Q: The target is a bacterial MSMEG_0570 family nitrogen starvation response protein: MPETNFQIQWPDGDQELCYSPSLVVKKYFNADQDYSLSEFVALSRTALQDGSDRVKAQFGFPCSKALGQLKIIEDKAKKYSNLSDPKVRLLKFIDVQPTE

The starting antibody Fv is: VH: DVQLQESGPSLVKPSQTLSLTCSVTGDSITRDDWSWIRKFPGNRLEYMGYVSYSGGTQYNPSLKSRISITRDTSKNQYYLDLNSVTTEDTATYYCANDDGFYWGQGTLVTVSA VL: DIVLTQSPATLSVTPGNSVSLSCRASQSVDNRFHWYQQKSHESPRLLIKAALTRESGIPSRFSGSGSGTDFTLSINSVETEDFGMYFCQQYSSYPYTFGGGTKLEIK

This is the structural model for those sequences.
């Protein structure tokens, strides 16, 4: 299953490398684009749930790394909820291991 | 730049098998899921099924007994076979990546005696 | 199957005016939802992915809103190149399904 990571920048400039179990995250986000905090969290939830659903369909169990990543995003977003119009930037996707 | 192109016959007789090829350039078909969609006269779109990055398939239940989607990774192509066609299968057939970013140009297939 | 009901079936608009196109799902699809444009003799073009995210290269006059069952595609200040068919699609539940389309035409 091709995995990808997505690198983000939080409203305070802090960067984080986020895990996705499949390329499906590209259905939800564009690289080099800002999202409001609320949009980013809503899109991340759907994207990581979609990725976990794909793993479950193929392997019989949800993807704990995807659901763990979602919890990290939701918890960290709380740090910025009091800001005026907080934005999260999706910097780039980093595809995991091209097969040679 | 990923590009898709459908090829195959434009006319098929009832009861025969409709067979189409999608040729993919700009990326390996092993890196994405690939689907077939058709558009009937009157603008109704129907998702037919896909072949996954690993070669697994999933089909619309309405077509399950008649449809087969296969691929050839050495040619970077994937295929649609639709068995036992009727005039109701007349449509424009599209290949696309399953996420909907890339579409072929579409090919009209008419099923007529 | 999840039924997507688009309304209106046809929408006549004078260029420069703004419009909204509606798509309603028979059950929740969360944000697993796309908007496509299809002009005459062309393939579908993805406009808005995941209900909210405008695809790269799509003009900013296009925007998507909604989640769950009720979705809206908005076109601010319609241009002559925008006339054609608009389709919604869900990918929440298999089989994936499309709406019946809205034809946007010149008034």
């Amino acid at each position: 299953m091709p995995e990808t990571n997505f690198q983000i920048q939080w409203p305070d400039g802090d960067q984080e490398l986020c895990y996705s179990p499949s390329l499906v995250v590209k259905k939800y986000f564009n690289a080099d684009q800002d999202y409001s905090l609320s949009e980013f969290v809503a899109l991340s939830r759907t994207a990581l749930q979609d990725g976990s659903d794909r793993v479950k369909a193929q392997f019989g169990f949800p993807c704990s790394k995807a659901l763990g990543q979602l919890k990290i995003i939701e918890d960290k977003a709380k740090k910025y909820s009091n800001l005026s119009d907080p934005k999260v930037r999706l910097l780039k996707f980093i595809d995991v291991q091209p097969t040679e | 730049d990923v590009q898709l192109q459908e090829s195959g016959p434009s006319l098929v007789k009832p009861s025969q098998t409709l067979s189409l090829t999608c040729s993919v350039t700009g990326d390996s078909i092993t890196r994405d899921d690939w689907s077939w969609i058709r558009k009937f006269p009157g603008n109704r779109l129907e998702y037919m099924g896909y072949v996954s990055y690993s070669g697994g398939t999933q089909y619309n239940p309405s077509l399950k007994s008649r449809i087969s989607i296969t691929r050839d990774t050495s040619k970077n192509q994937y295929y649609l076979d639709l068995n036992s066609v009727t005039t109701e299968d007349t449509a424009t057939y599209y290949c696309a990546n399953d996420d909907g970013f890339y579409w072929g140009q579409g090919t009209l297939v008419t099923v007529s005696a | 199957d999840i039924v997507l009901t688009q309304s209106p079936a046809t929408l006549s608009v004078t260029p420069g005016n703004s419009v909204s196109l509606s798509c309603r799902a028979s059950q929740s699809v969360d944000n697993r939802f796309h908007w496509y444009q299809q002009k005459s003799h062309e393939s579908p073009r993805l406009l808005i992915k995941a209900a909210l995210t405008r695809e790269s290269g799509i003009p900013s006059r296009f925007s998507g809103s909604g989640s769950g069952t009720d979705f809206t595609l908005s076109i601010n200040s319609v241009e002559t190149e925008d006339f054609g068919m608009y389709f919604c699609q869900q990918y929440s539940s298999y089989p994936y399904t499309f709406g019946g389309g809205t034809k946007l035409e010149i008034k």

A: All structures here are generated by a model, and the effects on binding are predicted from them, not measured.

Q: Numbering each chain sequentially, what does light-chain A50P in CDR-L2 do?

A: Predicted affinity decreases sharply. Alanine rests against target Y28, and with proline the model finds no reliable binding arrangement. Proline's ring may crowd this spot or distort the loop.

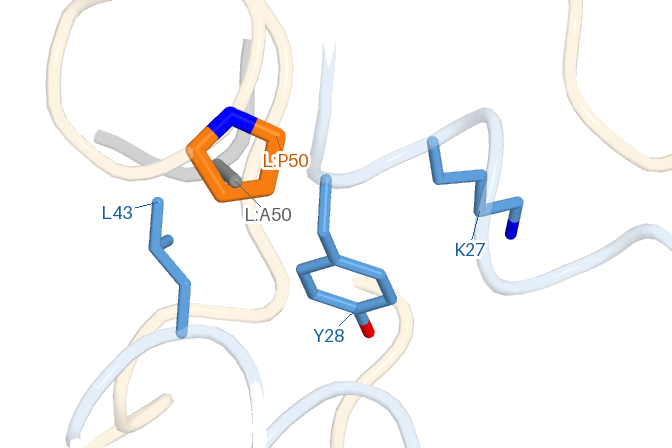
Light-chain A50P is shown with the old side chain in gray, the new one in orange, and target K27, Y28 and L43 in blue. Only one of the repeated predictions is pictured each time, with dashes for its possible hydrogen bonds; the discussion ignores those that don't recur across predictions.

Q: And light-chain K49S, in the neighboring framework?

A: That mutant comes out far behind in the prediction. The lysine lies against target K27 and hydrogen-bonds to target N30 and the backbone of K26 and F29. Serine is probably too short to span that network, and the docking becomes uncertain.

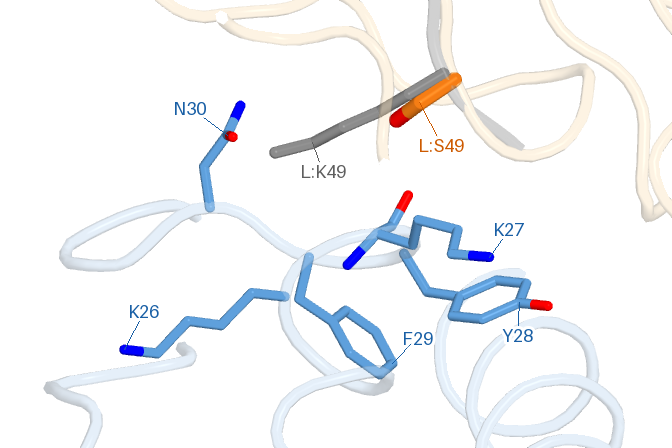
Light-chain K49S is overlaid on the earlier design's pose, beside target K26 through N30.

Q: What about light-chain T53P in CDR-L2?

A: It is computed to be strongly unfavorable. Threonine contacts target Y28 and hydrogen-bonds to its backbone, whereas the mutant has no dependable placement. Proline restricts the backbone and lacks an amide hydrogen, so it may misshape the loop.

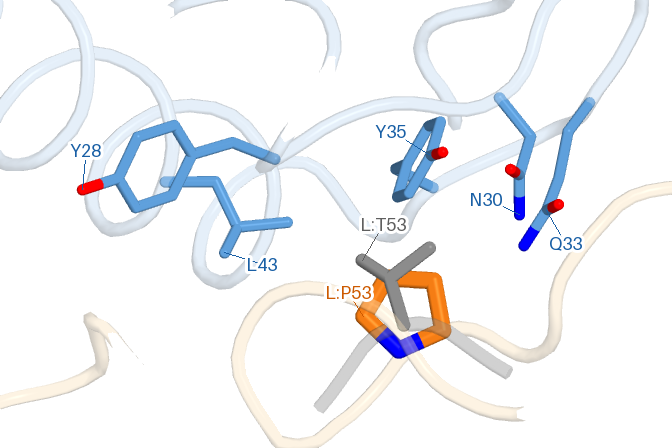
Light-chain T53P appears with target Y28, N30 and Y35.

Q: How does heavy-chain R31V in CDR-H1 fare?

A: Predicted affinity is essentially unchanged, so the starting design stays. Arginine only grazes target P98, and valine only grazes target L23, suggesting that neither contributes much.

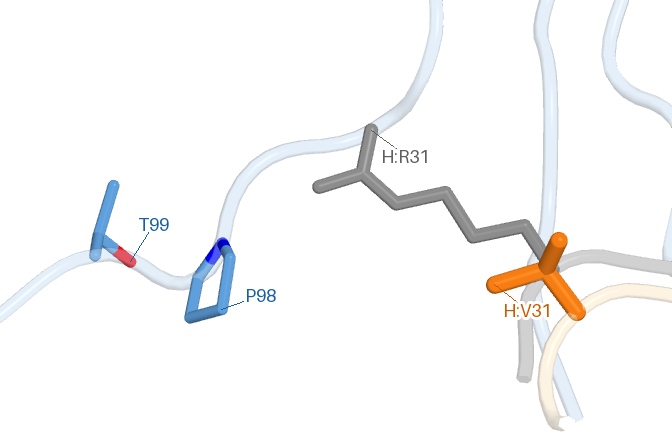
Heavy-chain R31V is drawn with target P98 and T99.

Q: What happens with light-chain R32Y in CDR-L1?

A: The mutant is much less likely to bind, by the model. Arginine forms salt bridges with D50 and D53 on a target helix. Neutral tyrosine cannot replace them, which may be why no convincing complex emerges.

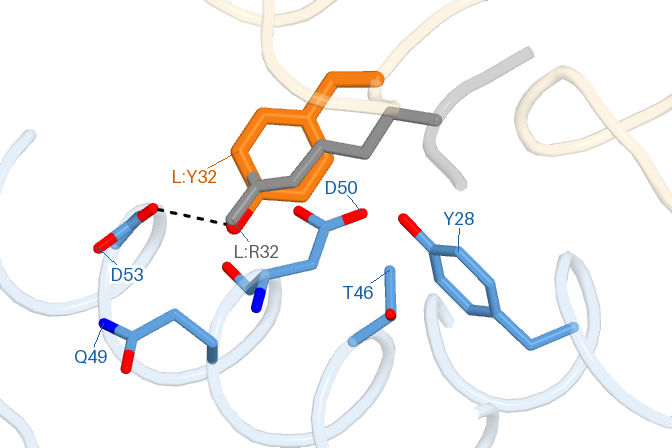
Light-chain R32Y is shown near target T46, D50 and D53.

Q: And light-chain Y91V in CDR-L3?

A: It is predicted to be harmful. Tyrosine sits against target K27 and Y28 and hydrogen-bonds to the latter. Valine leaves the binding geometry unresolved, perhaps because it cannot cover the same surface.

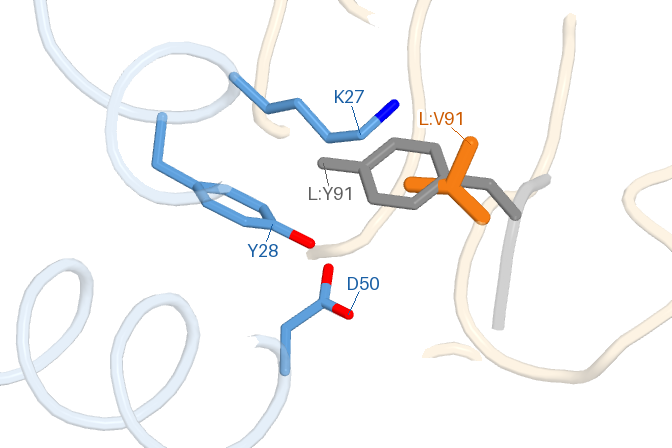
Light-chain Y91V appears beside target K27, Y28 and D50.

Q: What about leucine there, light-chain Y91L?

A: Predicted affinity decreases steeply, again without a trustworthy structure. Leucine is larger than valine, yet is no substitute for tyrosine against target K27 and Y28. Hydrophobic bulk alone seems insufficient.

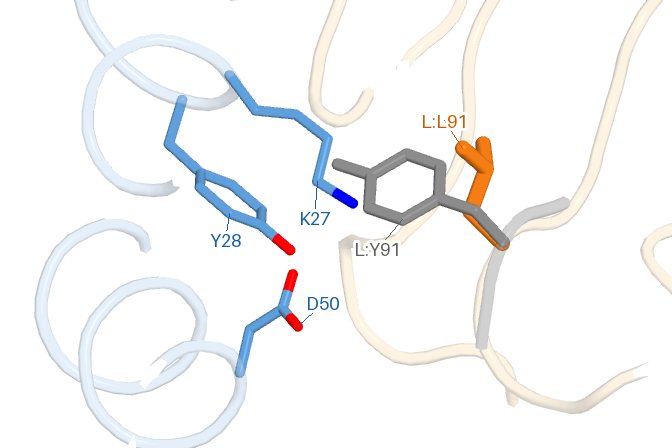
Target K27, Y28 and D50 accompany light-chain Y91L.

Q: What does light-chain R32I do?

A: It is computed to be highly unfavorable, and the model cannot place the antibody with confidence. Both an aromatic and an aliphatic replacement fare badly, pointing to a need for positive charge opposite target D50 and D53.

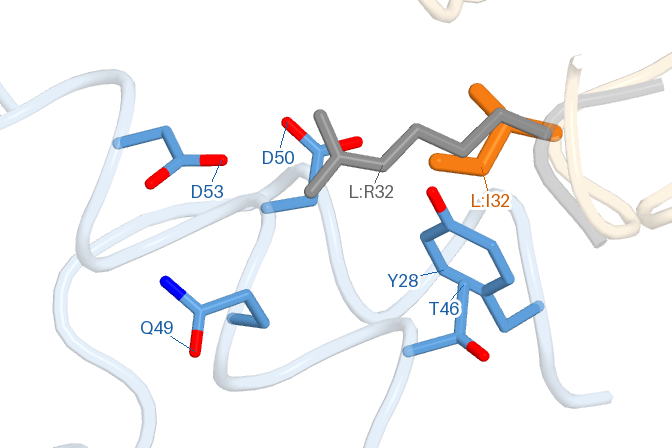
Light-chain R32I is drawn with target Y28, D50 and D53.

Q: How about heavy-chain Y53E in CDR-H2 together with light-chain E55T in CDR-L2?

A: The pair comes out far behind in the prediction, leaving the start as the best design so far. Heavy-chain Y53 hydrogen-bonds to target Q58, while light-chain E55 only brushes target N30. The mutant has no reliable interface to inspect, and neither mutation can be blamed alone.

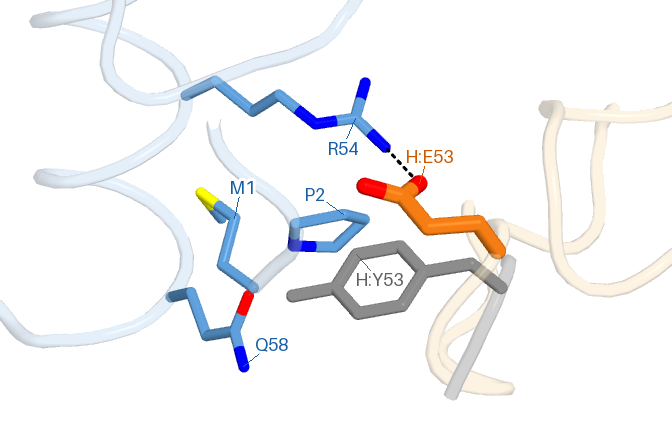
Heavy-chain Y53E is shown with target M1, P2, R54 and Q58.

Q: And light-chain Y91F?

A: Predicted affinity increases, making this the best design so far. Phenylalanine gives up the hydrogen bond but still presses against target K27 and Y28. Taken with valine and leucine, this suggests that the aromatic ring matters and the hydroxyl is dispensable. Elsewhere, heavy-chain D98 takes over the salt bridge to target K27 from heavy-chain D99 and adds a backbone hydrogen bond, while light-chain R32 gains contact with target Y28.

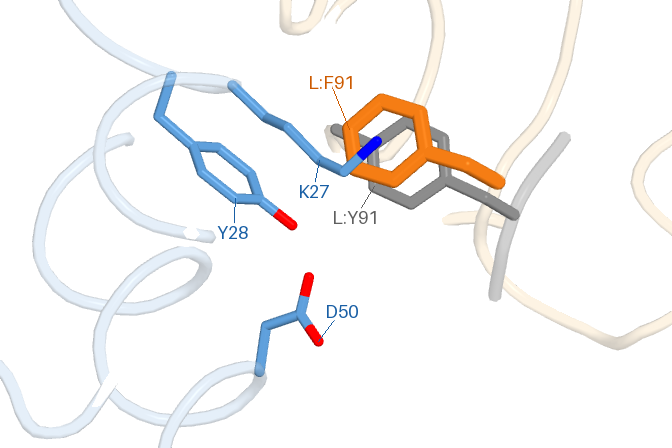
Light-chain Y91F appears with target K27, Y28 and D50.

Q: With that carried forward, what does heavy-chain Y53M do?

A: It is predicted to be harmless but no improvement, and is not kept. In the current complex, tyrosine contacts target M1, P2 and L23 and hydrogen-bonds to the M1 backbone. Methionine retains P2 and L23, which may be enough. Some polar contacts elsewhere disappear, including the salt bridge from light-chain R32 to target D50, so the contacts do not fully explain the tie.

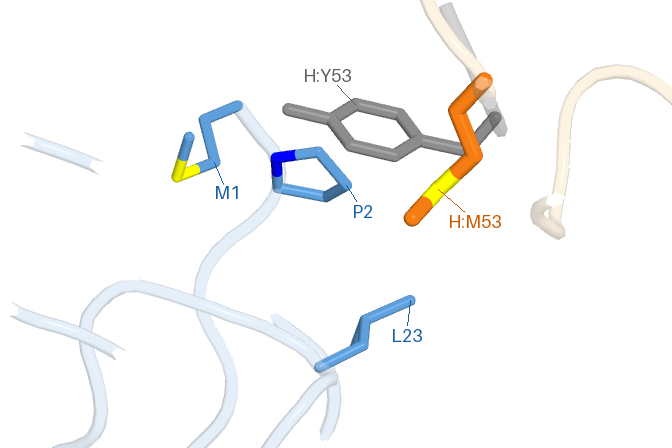
Heavy-chain Y53M is drawn beside target M1, P2 and L23.

Q: What about heavy-chain D33Y in CDR-H1 plus light-chain N31Y in CDR-L1?

A: This mutant comes out ahead in the prediction and becomes the best design so far. Light-chain N31 contacts only target T46, whereas tyrosine spreads across A42, L43 and T46, a helical patch that plausibly suits a broad ring. Heavy-chain D33 skims target L23 and R54, and its replacement skims only R54.

Light-chain D30 also gains packing and a hydrogen bond with target T46, and heavy-chain Y53 bonds to target Q58, while light-chain Y96 loses its hydrogen bond to target R54. The contacts change more on the light chain, but the credit belongs to the pair.

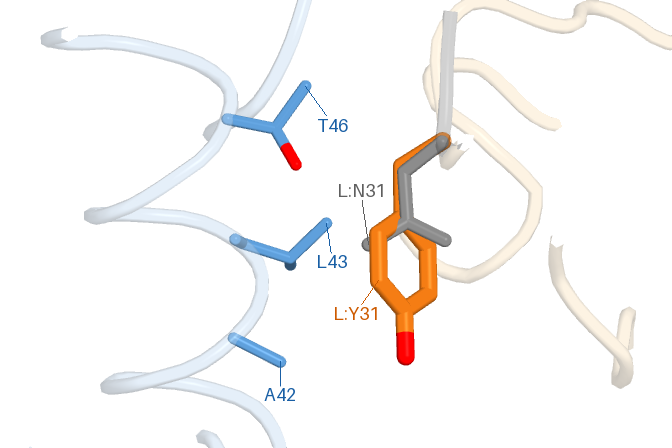
Light-chain N31Y is shown with target A42, L43 and T46.

Q: On that background, how does light-chain A50Y fare?

A: It is predicted to be very harmful. Alanine's fit against target Y28 gives way to an uncertain complex. Together with the proline result, this suggests a tight space suited to a small residue.

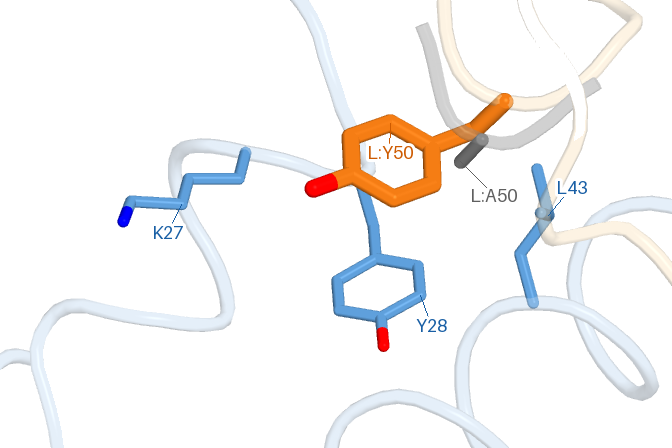
Light-chain A50Y appears near target K27, Y28 and L43.

Q: And light-chain Y31H?

A: The mutant is less likely to bind, by the model, so tyrosine stays. Histidine keeps target A42 and L43 but loses T46, and light-chain D30 loses its hold on T46 too. The smaller, more polar ring seems to cover this patch less well.

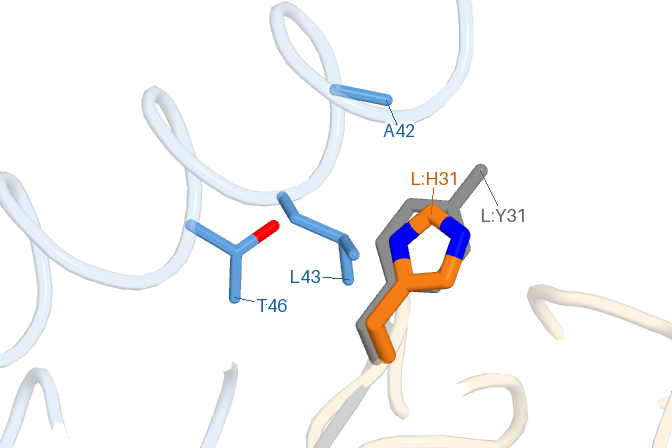
Target A42, L43 and T46 are drawn with light-chain Y31H.

Q: What does light-chain T53V do?

A: It is computed to be favorable and is kept. In the preceding design, threonine contacts target F29, N30 and Y35 and hydrogen-bonds to Y35 and the Y28 backbone. Valine, similar in shape but nonpolar, makes only glancing contact with target Y28, N30, Y35 and L43.

Elsewhere, target R54 gains packing from heavy-chain Y33 and a salt bridge from heavy-chain D98, and heavy-chain D99 settles against target K27. Light-chain R32 loses contact with target Y28, and light-chain E55 loses a hydrogen bond to target N30. The local contacts do not explain the gain, though a shift across the interface might.

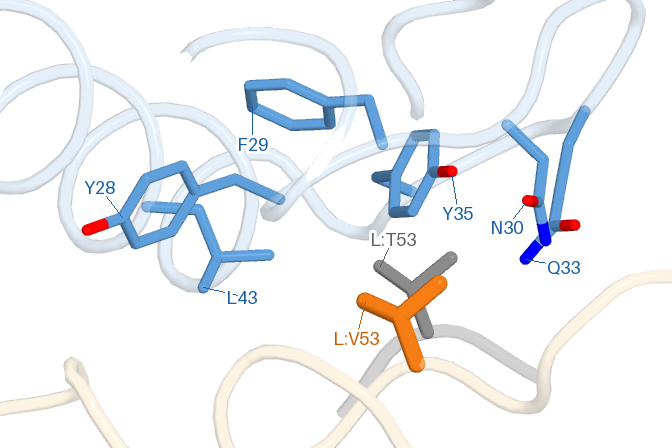
Light-chain T53V is shown with target Y28, N30, Y35 and L43.

Q: Which design is best overall?

A: The one combining heavy-chain D33Y with light-chain N31Y, T53V and Y91F. It comes out far ahead of the start in the prediction, with a confidently modelled interface.

Its sequence is: VH: DVQLQESGPSLVKPSQTLSLTCSVTGDSITRDYWSWIRKFPGNRLEYMGYVSYSGGTQYNPSLKSRISITRDTSKNQYYLDLNSVTTEDTATYYCANDDGFYWGQGTLVTVSA VL: DIVLTQSPATLSVTPGNSVSLSCRASQSVDYRFHWYQQKSHESPRLLIKAALVRESGIPSRFSGSGSGTDFTLSINSVETEDFGMYFCQQFSSYPYTFGGGTKLEIK

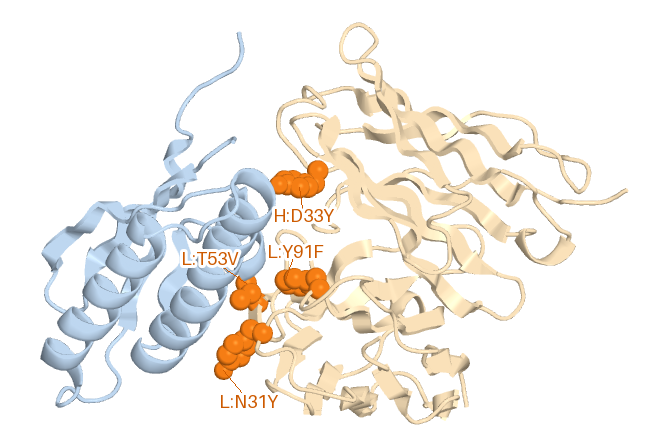
The whole final complex shows the target in pale blue, the antibody in pale orange, and side chains that differ from the start as orange spheres.

Q: What does this target want from a binder?

A: The predictions favor long, positively charged side chains at two light-chain positions: R32 opposite target D50 and D53, and K49 reaching target N30 and the nearby backbone. Around target K27 and Y28, they favor a small light-chain A50 and an aromatic ring at light-chain 91, preferably phenylalanine. Tyrosine is preferred to histidine at light-chain 31, over target A42, L43 and T46, and valine to threonine at light-chain 53.

In the final model, acidic heavy-chain D98 and D99 in CDR-H3 pair with target R54, and D99 also with K27, though neither position is tested by mutation. Heavy-chain 31 tolerates valine, and heavy-chain 53 tolerates methionine.

On the light chain, the predictions argue against proline at 50 or 53, bulk at 50, shortening K49 to serine, uncharged replacements for R32, and aliphatic side chains at 91.